# Tuning an antibody against a mycobacterial dehydrogenase

The target is a zinc-binding dehydrogenase from the Mycobacterium ulcerans group, possibly just one domain of it. The site spans helices, strand residues and loops, mixing hydrophobic patches with acidic side chains.

Target sequence: MPFADYNLAPLPAGVDPVHLASIGDNLALGWEVVVPTVAEIADPRVAVFGGTGSIGLYCVDAAVHCAGAHTVYYDDDPVRMAVAEQLGAEVADINGKREKNFDLAVDASADPERLKMALRSVVPEGHVNSVGIYFQDVALPMLQLYMRGVHFHNGKGHARPSMTPTLDAVAANVLHPQLVTSGIYGWDEMPEVLTSKQAGHKPIFVLDASGH

Starting antibody Fv: VH: QVQLQQSDAELVKPGASVKISCKASGYTVTFLIFHWVKQKPEQGLEWIGYIRPESGRTKYNEKFKGKATLTADKSSSTAYMQLNSLTSEDSAVYFCKMNVLDYWGQGTTLTVSS VL: DIVMTQSQKFMSTSLGNRVSVTCKASQNVKKWLAWFQQKPGQSPKTLIYSTSVRNSGVPDRFTGSGSGTDFTLTINNVQSEDLAEYFCQQTNNTPYTFGGGTKLEIK

Here is the predicted structure of the unmutated complex.
Amino acid sequence: MPFADYNLAPLPAGVDPVHLASIGDNLALGWEVVVPTVAEIADPRVAVFGGTGSIGLYCVDAAVHCAGAHTVYYDDDPVRMAVAEQLGAEVADINGKREKNFDLAVDASADPERLKMALRSVVPEGHVNSVGIYFQDVALPMLQLYMRGVHFHNGKGHARPSMTPTLDAVAANVLHPQLVTSGIYGWDEMPEVLTSKQAGHKPIFVLDASGH
Amino acid sequence: QVQLQQSDAELVKPGASVKISCKASGYTVTFLIFHWVKQKPEQGLEWIGYIRPESGRTKYNEKFKGKATLTADKSSSTAYMQLNSLTSEDSAVYFCKMNVLDYWGQGTTLTVSS
Amino acid sequence: DIVMTQSQKFMSTSLGNRVSVTCKASQNVKKWLAWFQQKPGQSPKTLIYSTSVRNSGVPDRFTGSGSGTDFTLTINNVQSEDLAEYFCQQTNNTPYTFGGGTKLEIK
């Protein structure tokens, strides 16, 4: 079976395969949309606009612990905001006052209004990376983008090239995917399903990560 | 586990230069930041600056511009700090630190003595 | 430069007590404040970052609180291994300045 993407990357020593069985692509995507962008920025300030799912929280983990960035997580869900704070981000209500001085804003929301907030939140020549999947056209604030010279990227991720550095970060205790999975998906409430018929099976976590 | 190993203690004469190394192991350091910190007993801790090995970008405390030069070799996961025109005020313990959690080097003692 | 002031240079306590180490910034540093522990002859160790987030392996008897300009490290149920010097550091703006330190002694 040559098509289990996370099964193709060698696992570093110390990584618990159960913790990563259902989250590999999303964890690597979170790393990819943050770490390379801020590697060239001296004192990165990062915003993450959350929404459905957990990808925004993986982005927070990478921003705080891999990039050393001052990170603000914008959302309205108390559970996701609590996880973001536990990861070391400042949390802010999406409906409140927003800072507009970020070097990178990540749109992890799939919400056109949050995407537009992200686009308005970066410094001149700042970066906006969107991992949201949008099935409808979105009107963009083109004059504001023009005036500030915003670098906007919206694209399907390349999780495979980022898998090795991501797994190395988990093994070194730099990334903390278990905080996201336990806080969002109730990991401890689902281990029985994952281990019952076991033996490397494609897991319910892939479905849970994509659906929620 | 990440470890930072610094070069050995140095005893040098005033006016000389010294280059202190900090080698990271146990993690690929492509996108990490190395910070340098000076500690004198009577002056506490002072932040010197940082370097990002991937880009070579640096930031310095203005107090140390001209005194310290930060470089890195990403292929060997090693950061360097060169201190120039040494005086007795440069005698201190120098630490490297990654911006990730609890990763400090063991410190390098520099003694500037005539 | 942002001046970080730890007004208490020395503190003495007994095992099991609660102590609070304070740190005041000359300007608003939001939550971008860290606490370090340094034992004699050793490198500093990161206890807390982002004001209140414990670093991995740090016991839950260490807590951090505050925001803006006023910050507190609280050590509950002080243990003999807590004999150390404690420093704050702001990372809001370069240069990333440290407080002067607070030495904790155990009677």

All structures are computed, as is every judgment that binding rises, falls or holds; nothing is measured. Numbering is sequential along each chain. Binder residues are marked HC (heavy chain) or LC (light chain), and unmarked residues are the target's. Each mutant is built on and compared with the baseline, the best design so far.

## 1. LC Ser50His + LC Thr91Leu

Does this pair compromise predicted binding relative to the starting design?

Result: Yes, severely. LC Ser50 in CDR-L2 hydrogen-bonds to the Gly88 backbone, and LC Thr91 in CDR-L3 bonds to His70 through its own backbone. Larger side chains may crowd these close approaches, but the mutant cannot be placed reliably, so the cause is uncertain.

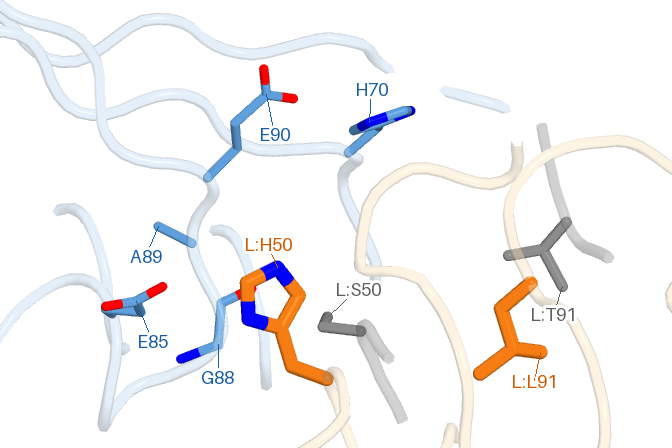
LC Ser50His + LC Thr91Leu near His70 and Gly88, with old side chains gray, new ones orange and target residues blue. Only one of the repeated predictions is pictured each time, with dashes for its possible hydrogen bonds; the text goes by what most predictions agree on, which may be fewer bonds.

## 2. HC Tyr27Arg + HC Arg52Leu

Do these substitutions leave binding unchanged?

Result: No, predicted binding drops sharply. HC Tyr27 in CDR-H1 rests against Asp168, Ala169, Ala172 and Val174. HC Arg52 in CDR-H2 hydrogen-bonds to the backbone of Ile41 and Ala67, which a leucine side chain cannot do. That loss is a plausible cause, though no trustworthy pose emerges and neither substitution is isolated.

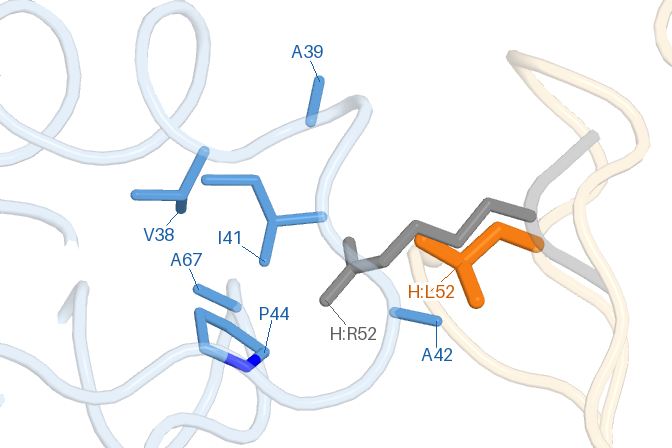
HC Arg52Leu near Ile41, Pro44 and Ala67.

## 3. LC Lys30Arg

In which direction does this substitution push binding?

Result: Upward, by prediction, and the mutant becomes the baseline. LC Lys30 in CDR-L1 forms a salt bridge with Glu99, close to the like-charged Arg45. Arginine keeps that arrangement and also pairs with Glu90, while HC Ser55 loses touch with Glu40. The broad guanidinium group may be better at spanning the neighboring carboxylates.

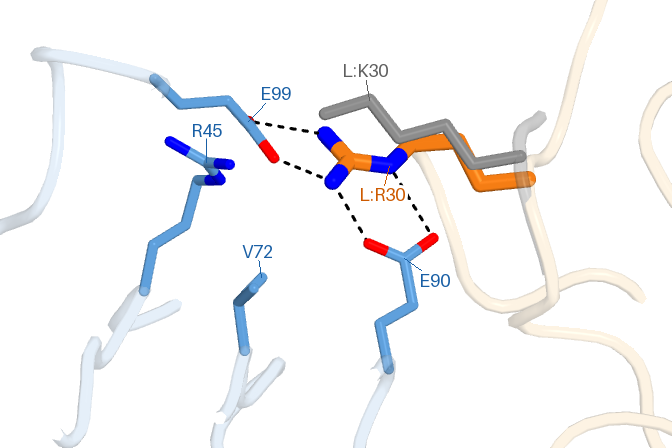
LC Lys30Arg beside Arg45, Glu90 and Glu99.

## 4. HC Leu101Met + LC Arg30Lys

Would the binder bind better or worse after this pair?

Result: Much worse, apparently, in the model. HC Leu101 in CDR-H3 lies against His65, whereas methionine meets Val174, and HC Asn99 loses its hydrogen bond to the His65 backbone. Undoing the previous gain probably contributes too. Yet the restored lysine reaches both Glu90 and Glu99 here, so salt-bridge partners alone do not explain arginine's advantage.

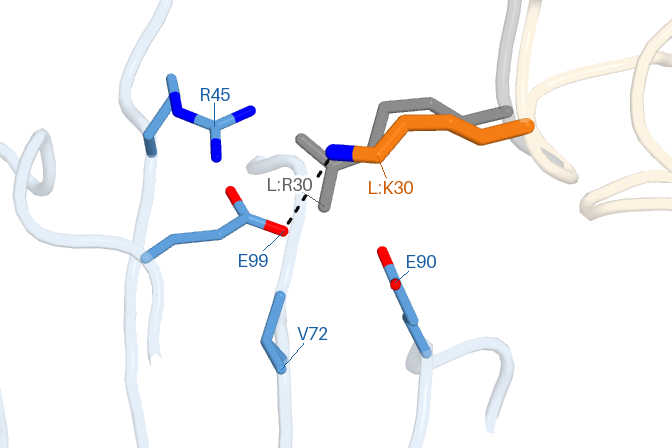
LC Arg30Lys beside Arg45, Glu90 and Glu99.

## 5. HC Arg52Lys + HC Arg57Val

Does this CDR-H2 pair compromise binding relative to the baseline?

Result: No, it is a predicted improvement, and both substitutions are carried forward. HC Lys52 keeps the hydrogen bond to the Ile41 backbone and gains the Val38 backbone, giving up Ala67 and Pro44. HC Val57 touches Ala42 as well as Glu40, and HC Ser55 regains Glu40. A compact amine among backbone carbonyls and a short hydrophobic side chain may fit this stretch more snugly than the arginines, though the credit cannot be divided.

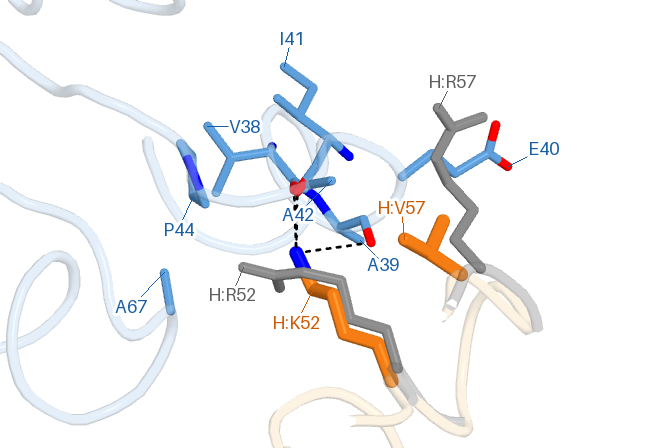
HC Arg52Lys + HC Arg57Val near Val38, Glu40, Ile41 and Ala42.

## 6. LC Thr51Ala

Does this substitution leave binding unchanged?

Result: Yes, it is predicted to be essentially unchanged, so the baseline stands. Neither side chain at this CDR-L2 position makes lasting contact with the target, and the loop seems to manage without the hydroxyl.

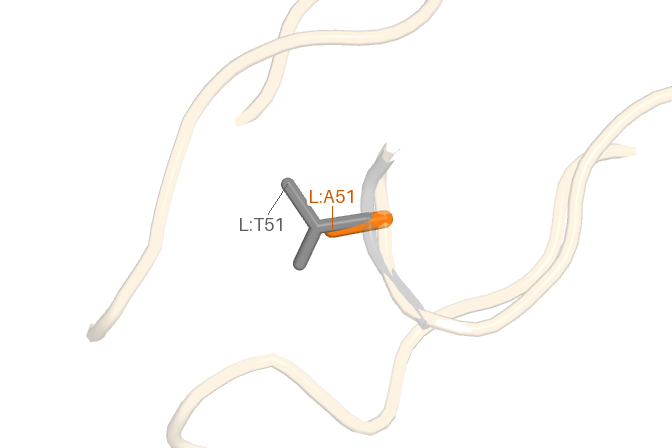
LC Thr51Ala, with no target residue near enough to draw.

## 7. HC Thr30Ile

In which direction does this substitution push binding?

Result: Nowhere; predicted binding stays put, as does the baseline. Isoleucine makes this CDR-H1 position more hydrophobic but, like threonine, finds no consistent partner. Extra nonpolar surface presumably helps only where it can be buried.

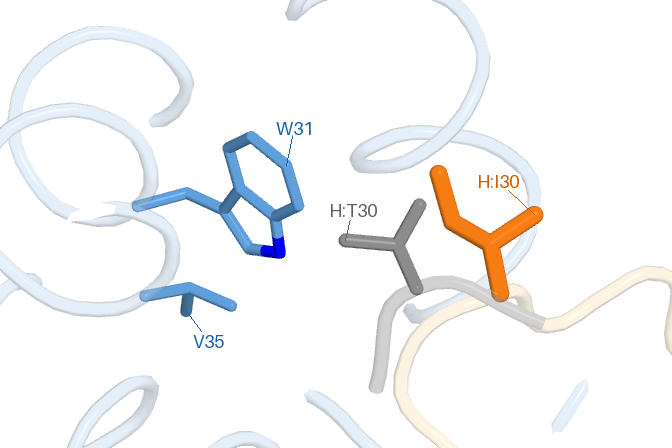
HC Thr30Ile with Trp31 and Val35.

## 8. HC Tyr27Asp + HC Val57Leu

Would the binder bind better or worse after this pair?

Result: Neither; it is expected to be similar and is not adopted. HC Asp27 keeps Ala172 and touches Ala171, losing the ring's contacts with Ala169 and Val174. HC Leu57 adds Ile41 to Glu40 and Ala42. Both positions may be tolerant, or a gain at one may mask a loss at the other.

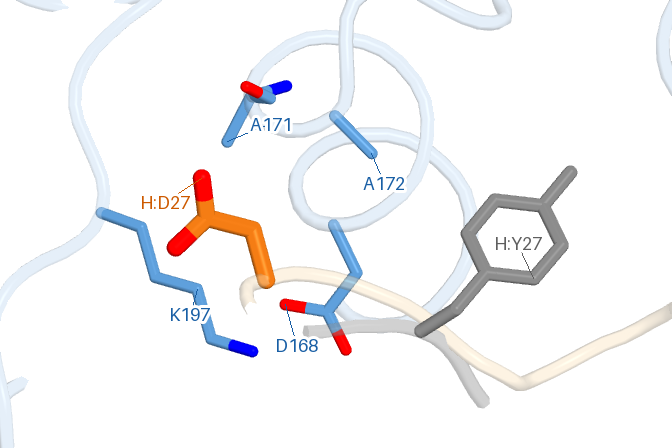
HC Tyr27Asp near Asp168, Ala171 and Ala172, with the old binder laid onto the new pose.

## 9. LC Tyr49Asn + LC Ser50Leu

Does this pair compromise binding relative to the baseline?

Result: Yes, the predicted loss is large. The framework residue LC Tyr49 lies against His65 and hydrogen-bonds to it, while the shorter asparagine falls out of contact. LC Leu50 touches Gly88 and Ala89 but lacks serine's bond to the Gly88 backbone. LC Lys31 also stops packing against Glu90, and HC Tyr27 shifts from Ala169 and Val174 to Ala171. Nonpolar contact seems a poor replacement for these hydrogen bonds, though either substitution could be responsible.

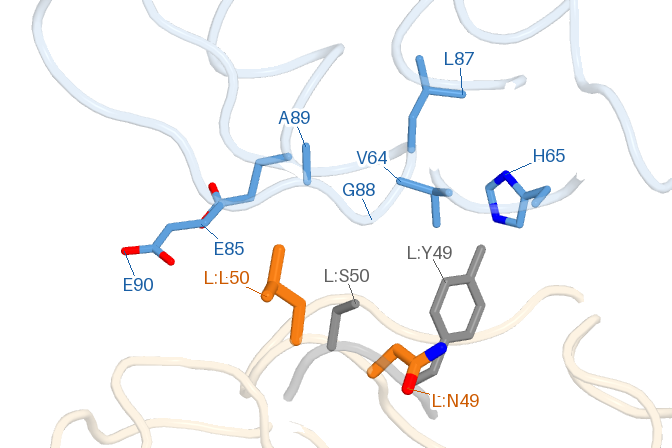
LC Tyr49Asn + LC Ser50Leu near His65, Gly88 and Ala89.

## 10. HC Phe31Trp

Does this substitution leave binding unchanged?

Result: Yes, about the same in the model, and phenylalanine stays. HC Phe31 in CDR-H1 sits on Trp31, Val35 and Cys66. The larger indole keeps Trp31 and Val35 but trades Cys66 for Pro36 and Ala39, while HC Tyr27 loses Val174. This hydrophobic patch appears to accept either ring.

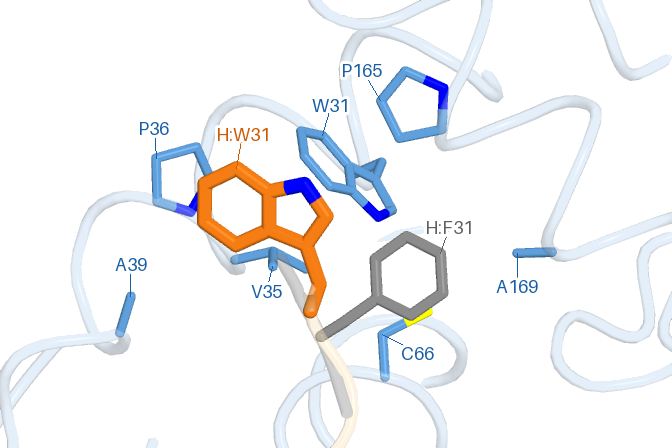
HC Phe31Trp near Trp31, Val35, Pro36, Ala39 and Cys66.

## 11. HC Lys52Trp + LC Trp32Arg

In which direction does this pair push binding?

Result: Steeply downward, by prediction. The mutant removes the amine that bonds to the Val38 and Ile41 backbone, along with the CDR-L1 indole that covers His70 and Glu90. Arginine might seem a natural partner for Glu90, but it offers less flat surface for packing. With no dependable pose, the blame cannot be assigned.

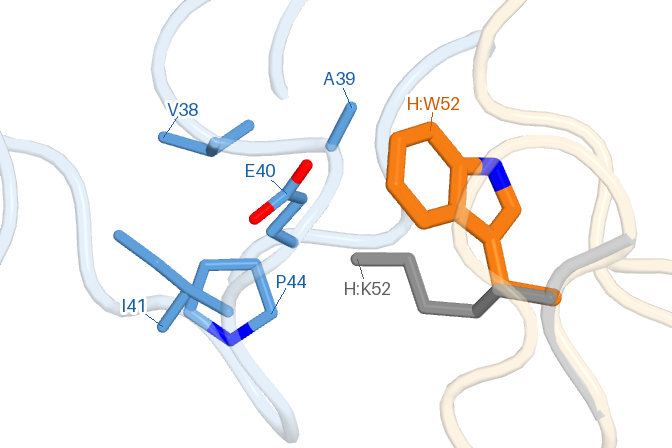
HC Lys52Trp near Val38 and Ile41, with the mutant laid onto the baseline's pose.

## 12. HC Thr30Leu + HC Tyr103Pro

Would the binder bind better or worse after this pair?

Result: Neither; the prediction is similar, and the baseline remains. HC Leu30 stays clear of the target, as threonine does. Proline removes the hydrogen bond from HC Tyr103 in CDR-H3 to the Ala172 backbone and makes no lasting contact instead, suggesting that this bond contributes little.

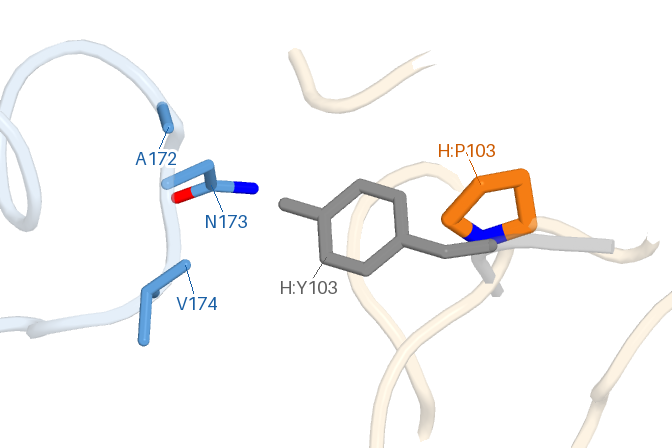
HC Tyr103Pro near Ala172, Asn173 and Val174.

## 13. HC Tyr50Asn + LC Tyr49Asn

Does this pair compromise binding relative to the baseline?

Result: Yes, predicted binding suffers badly. HC Tyr50 in CDR-H2 lies against Asp43 and hydrogen-bonds to its side chain and backbone; asparagine only grazes it. LC Asn49 again misses His65, and LC Ser56 loses its bond to Asn173. New contacts from HC Lys52 and HC Lys59 to Ala42 do not compensate. Asparagine is polar but probably lacks the reach. Both mutants containing LC Tyr49Asn fare poorly, which casts suspicion on it without isolating it.

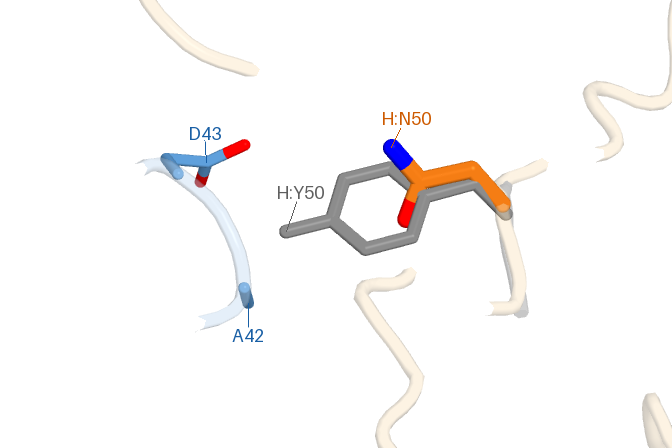
HC Tyr50Asn near Ala42 and Asp43.

## 14. LC Tyr96Gln

Does this substitution leave binding unchanged?

Result: Yes, no real change is predicted, and tyrosine is retained. LC Tyr96 in CDR-L3 hydrogen-bonds to Asp43, while glutamine makes no stable contact. The bond looks dispensable, perhaps because HC Tyr50 and HC Lys59 also serve Asp43 in the baseline.

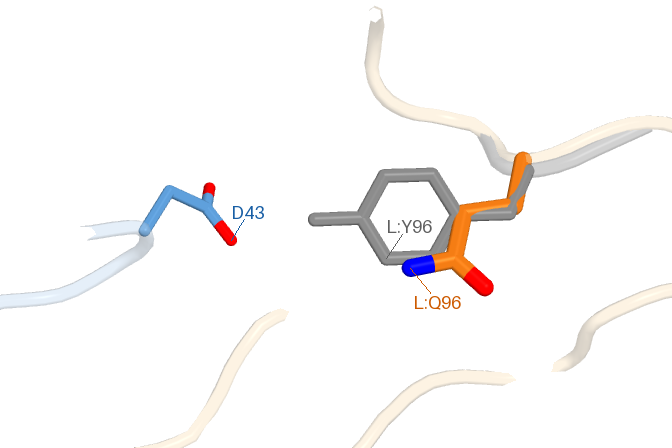
LC Tyr96Gln near Asp43.

## 15. HC Phe31Trp + LC Tyr96Phe

In which direction does this pair push binding?

Result: Nowhere in the prediction, so neither substitution is kept. HC Trp31 again exchanges Cys66 for Pro36 and Ala39, and HC Leu32 picks up Val174. Lacking the hydroxyl, LC Phe96 merely brushes Asp43. This agrees with the tolerance each position shows when changed alone.

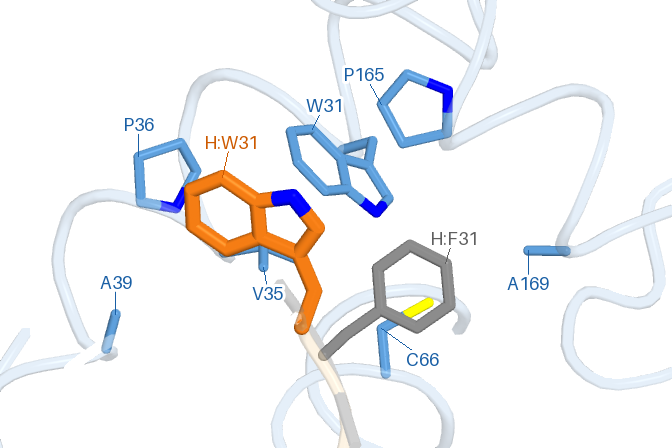
HC Phe31Trp near Trp31, Val35, Pro36 and Ala39.

## 16. HC Gly26Asn + HC Tyr103Phe

Would the binder bind better or worse after this pair?

Result: Neither; modelled binding is comparable, and the baseline holds. HC position 26 in CDR-H1 stays off the target with either residue. HC Phe103 loses the hydrogen bond to Ala172 and only skims it, and HC Tyr27 loses Val174. As with proline, the missing hydroxyl seems to cost little.

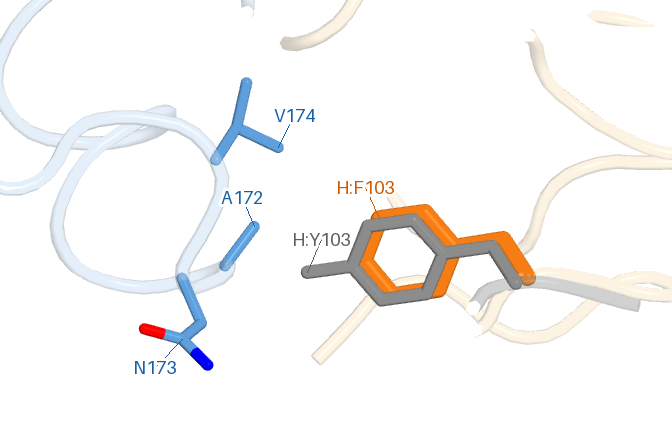
HC Tyr103Phe near Ala172, Asn173 and Val174.

## The best design

The best design comes from mutant 5 and carries LC Lys30Arg + HC Arg52Lys + HC Arg57Val. It is predicted to bind far better than the start, with a confidently modelled interface.

Final sequence: VH: QVQLQQSDAELVKPGASVKISCKASGYTVTFLIFHWVKQKPEQGLEWIGYIKPESGVTKYNEKFKGKATLTADKSSSTAYMQLNSLTSEDSAVYFCKMNVLDYWGQGTTLTVSS VL: DIVMTQSQKFMSTSLGNRVSVTCKASQNVRKWLAWFQQKPGQSPKTLIYSTSVRNSGVPDRFTGSGSGTDFTLTINNVQSEDLAEYFCQQTNNTPYTFGGGTKLEIK

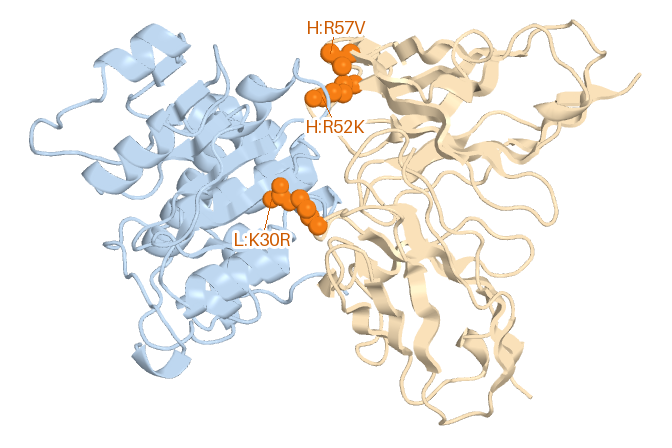
The whole final complex, with the target pale blue, the binder pale orange and side chains that differ from the start as orange spheres.

## What does this target want from a binder?

The predictions favor positive charge facing Glu90 and Glu99, with arginine preferred at LC position 30, the only gain traced to a single substitution. Along Val38 to Ala42, they favor lysine at HC position 52 to bond with the backbone, together with an aliphatic residue such as valine at HC position 57.

They also favor keeping the tyrosines that reach Asp43 (HC Tyr50) and His65 (LC Tyr49), the small polar LC Ser50 against Gly88, LC Trp32 and LC Thr91 at His70, and HC Leu101 in CDR-H3. This evidence comes from paired substitutions, so individual importance is inferred. Either phenylalanine or tryptophan at HC position 31 suits the patch around Trp31 and Val35.

HC positions 26, 30 and 103 and LC positions 51 and 96 accept the replacements tried without predicted gain, so not every hydrogen bond is essential. The changes to avoid, on these predictions, are bulky residues at LC position 50, hydrophobic ones at HC position 52, and shortening the tyrosines at HC position 50 and LC position 49.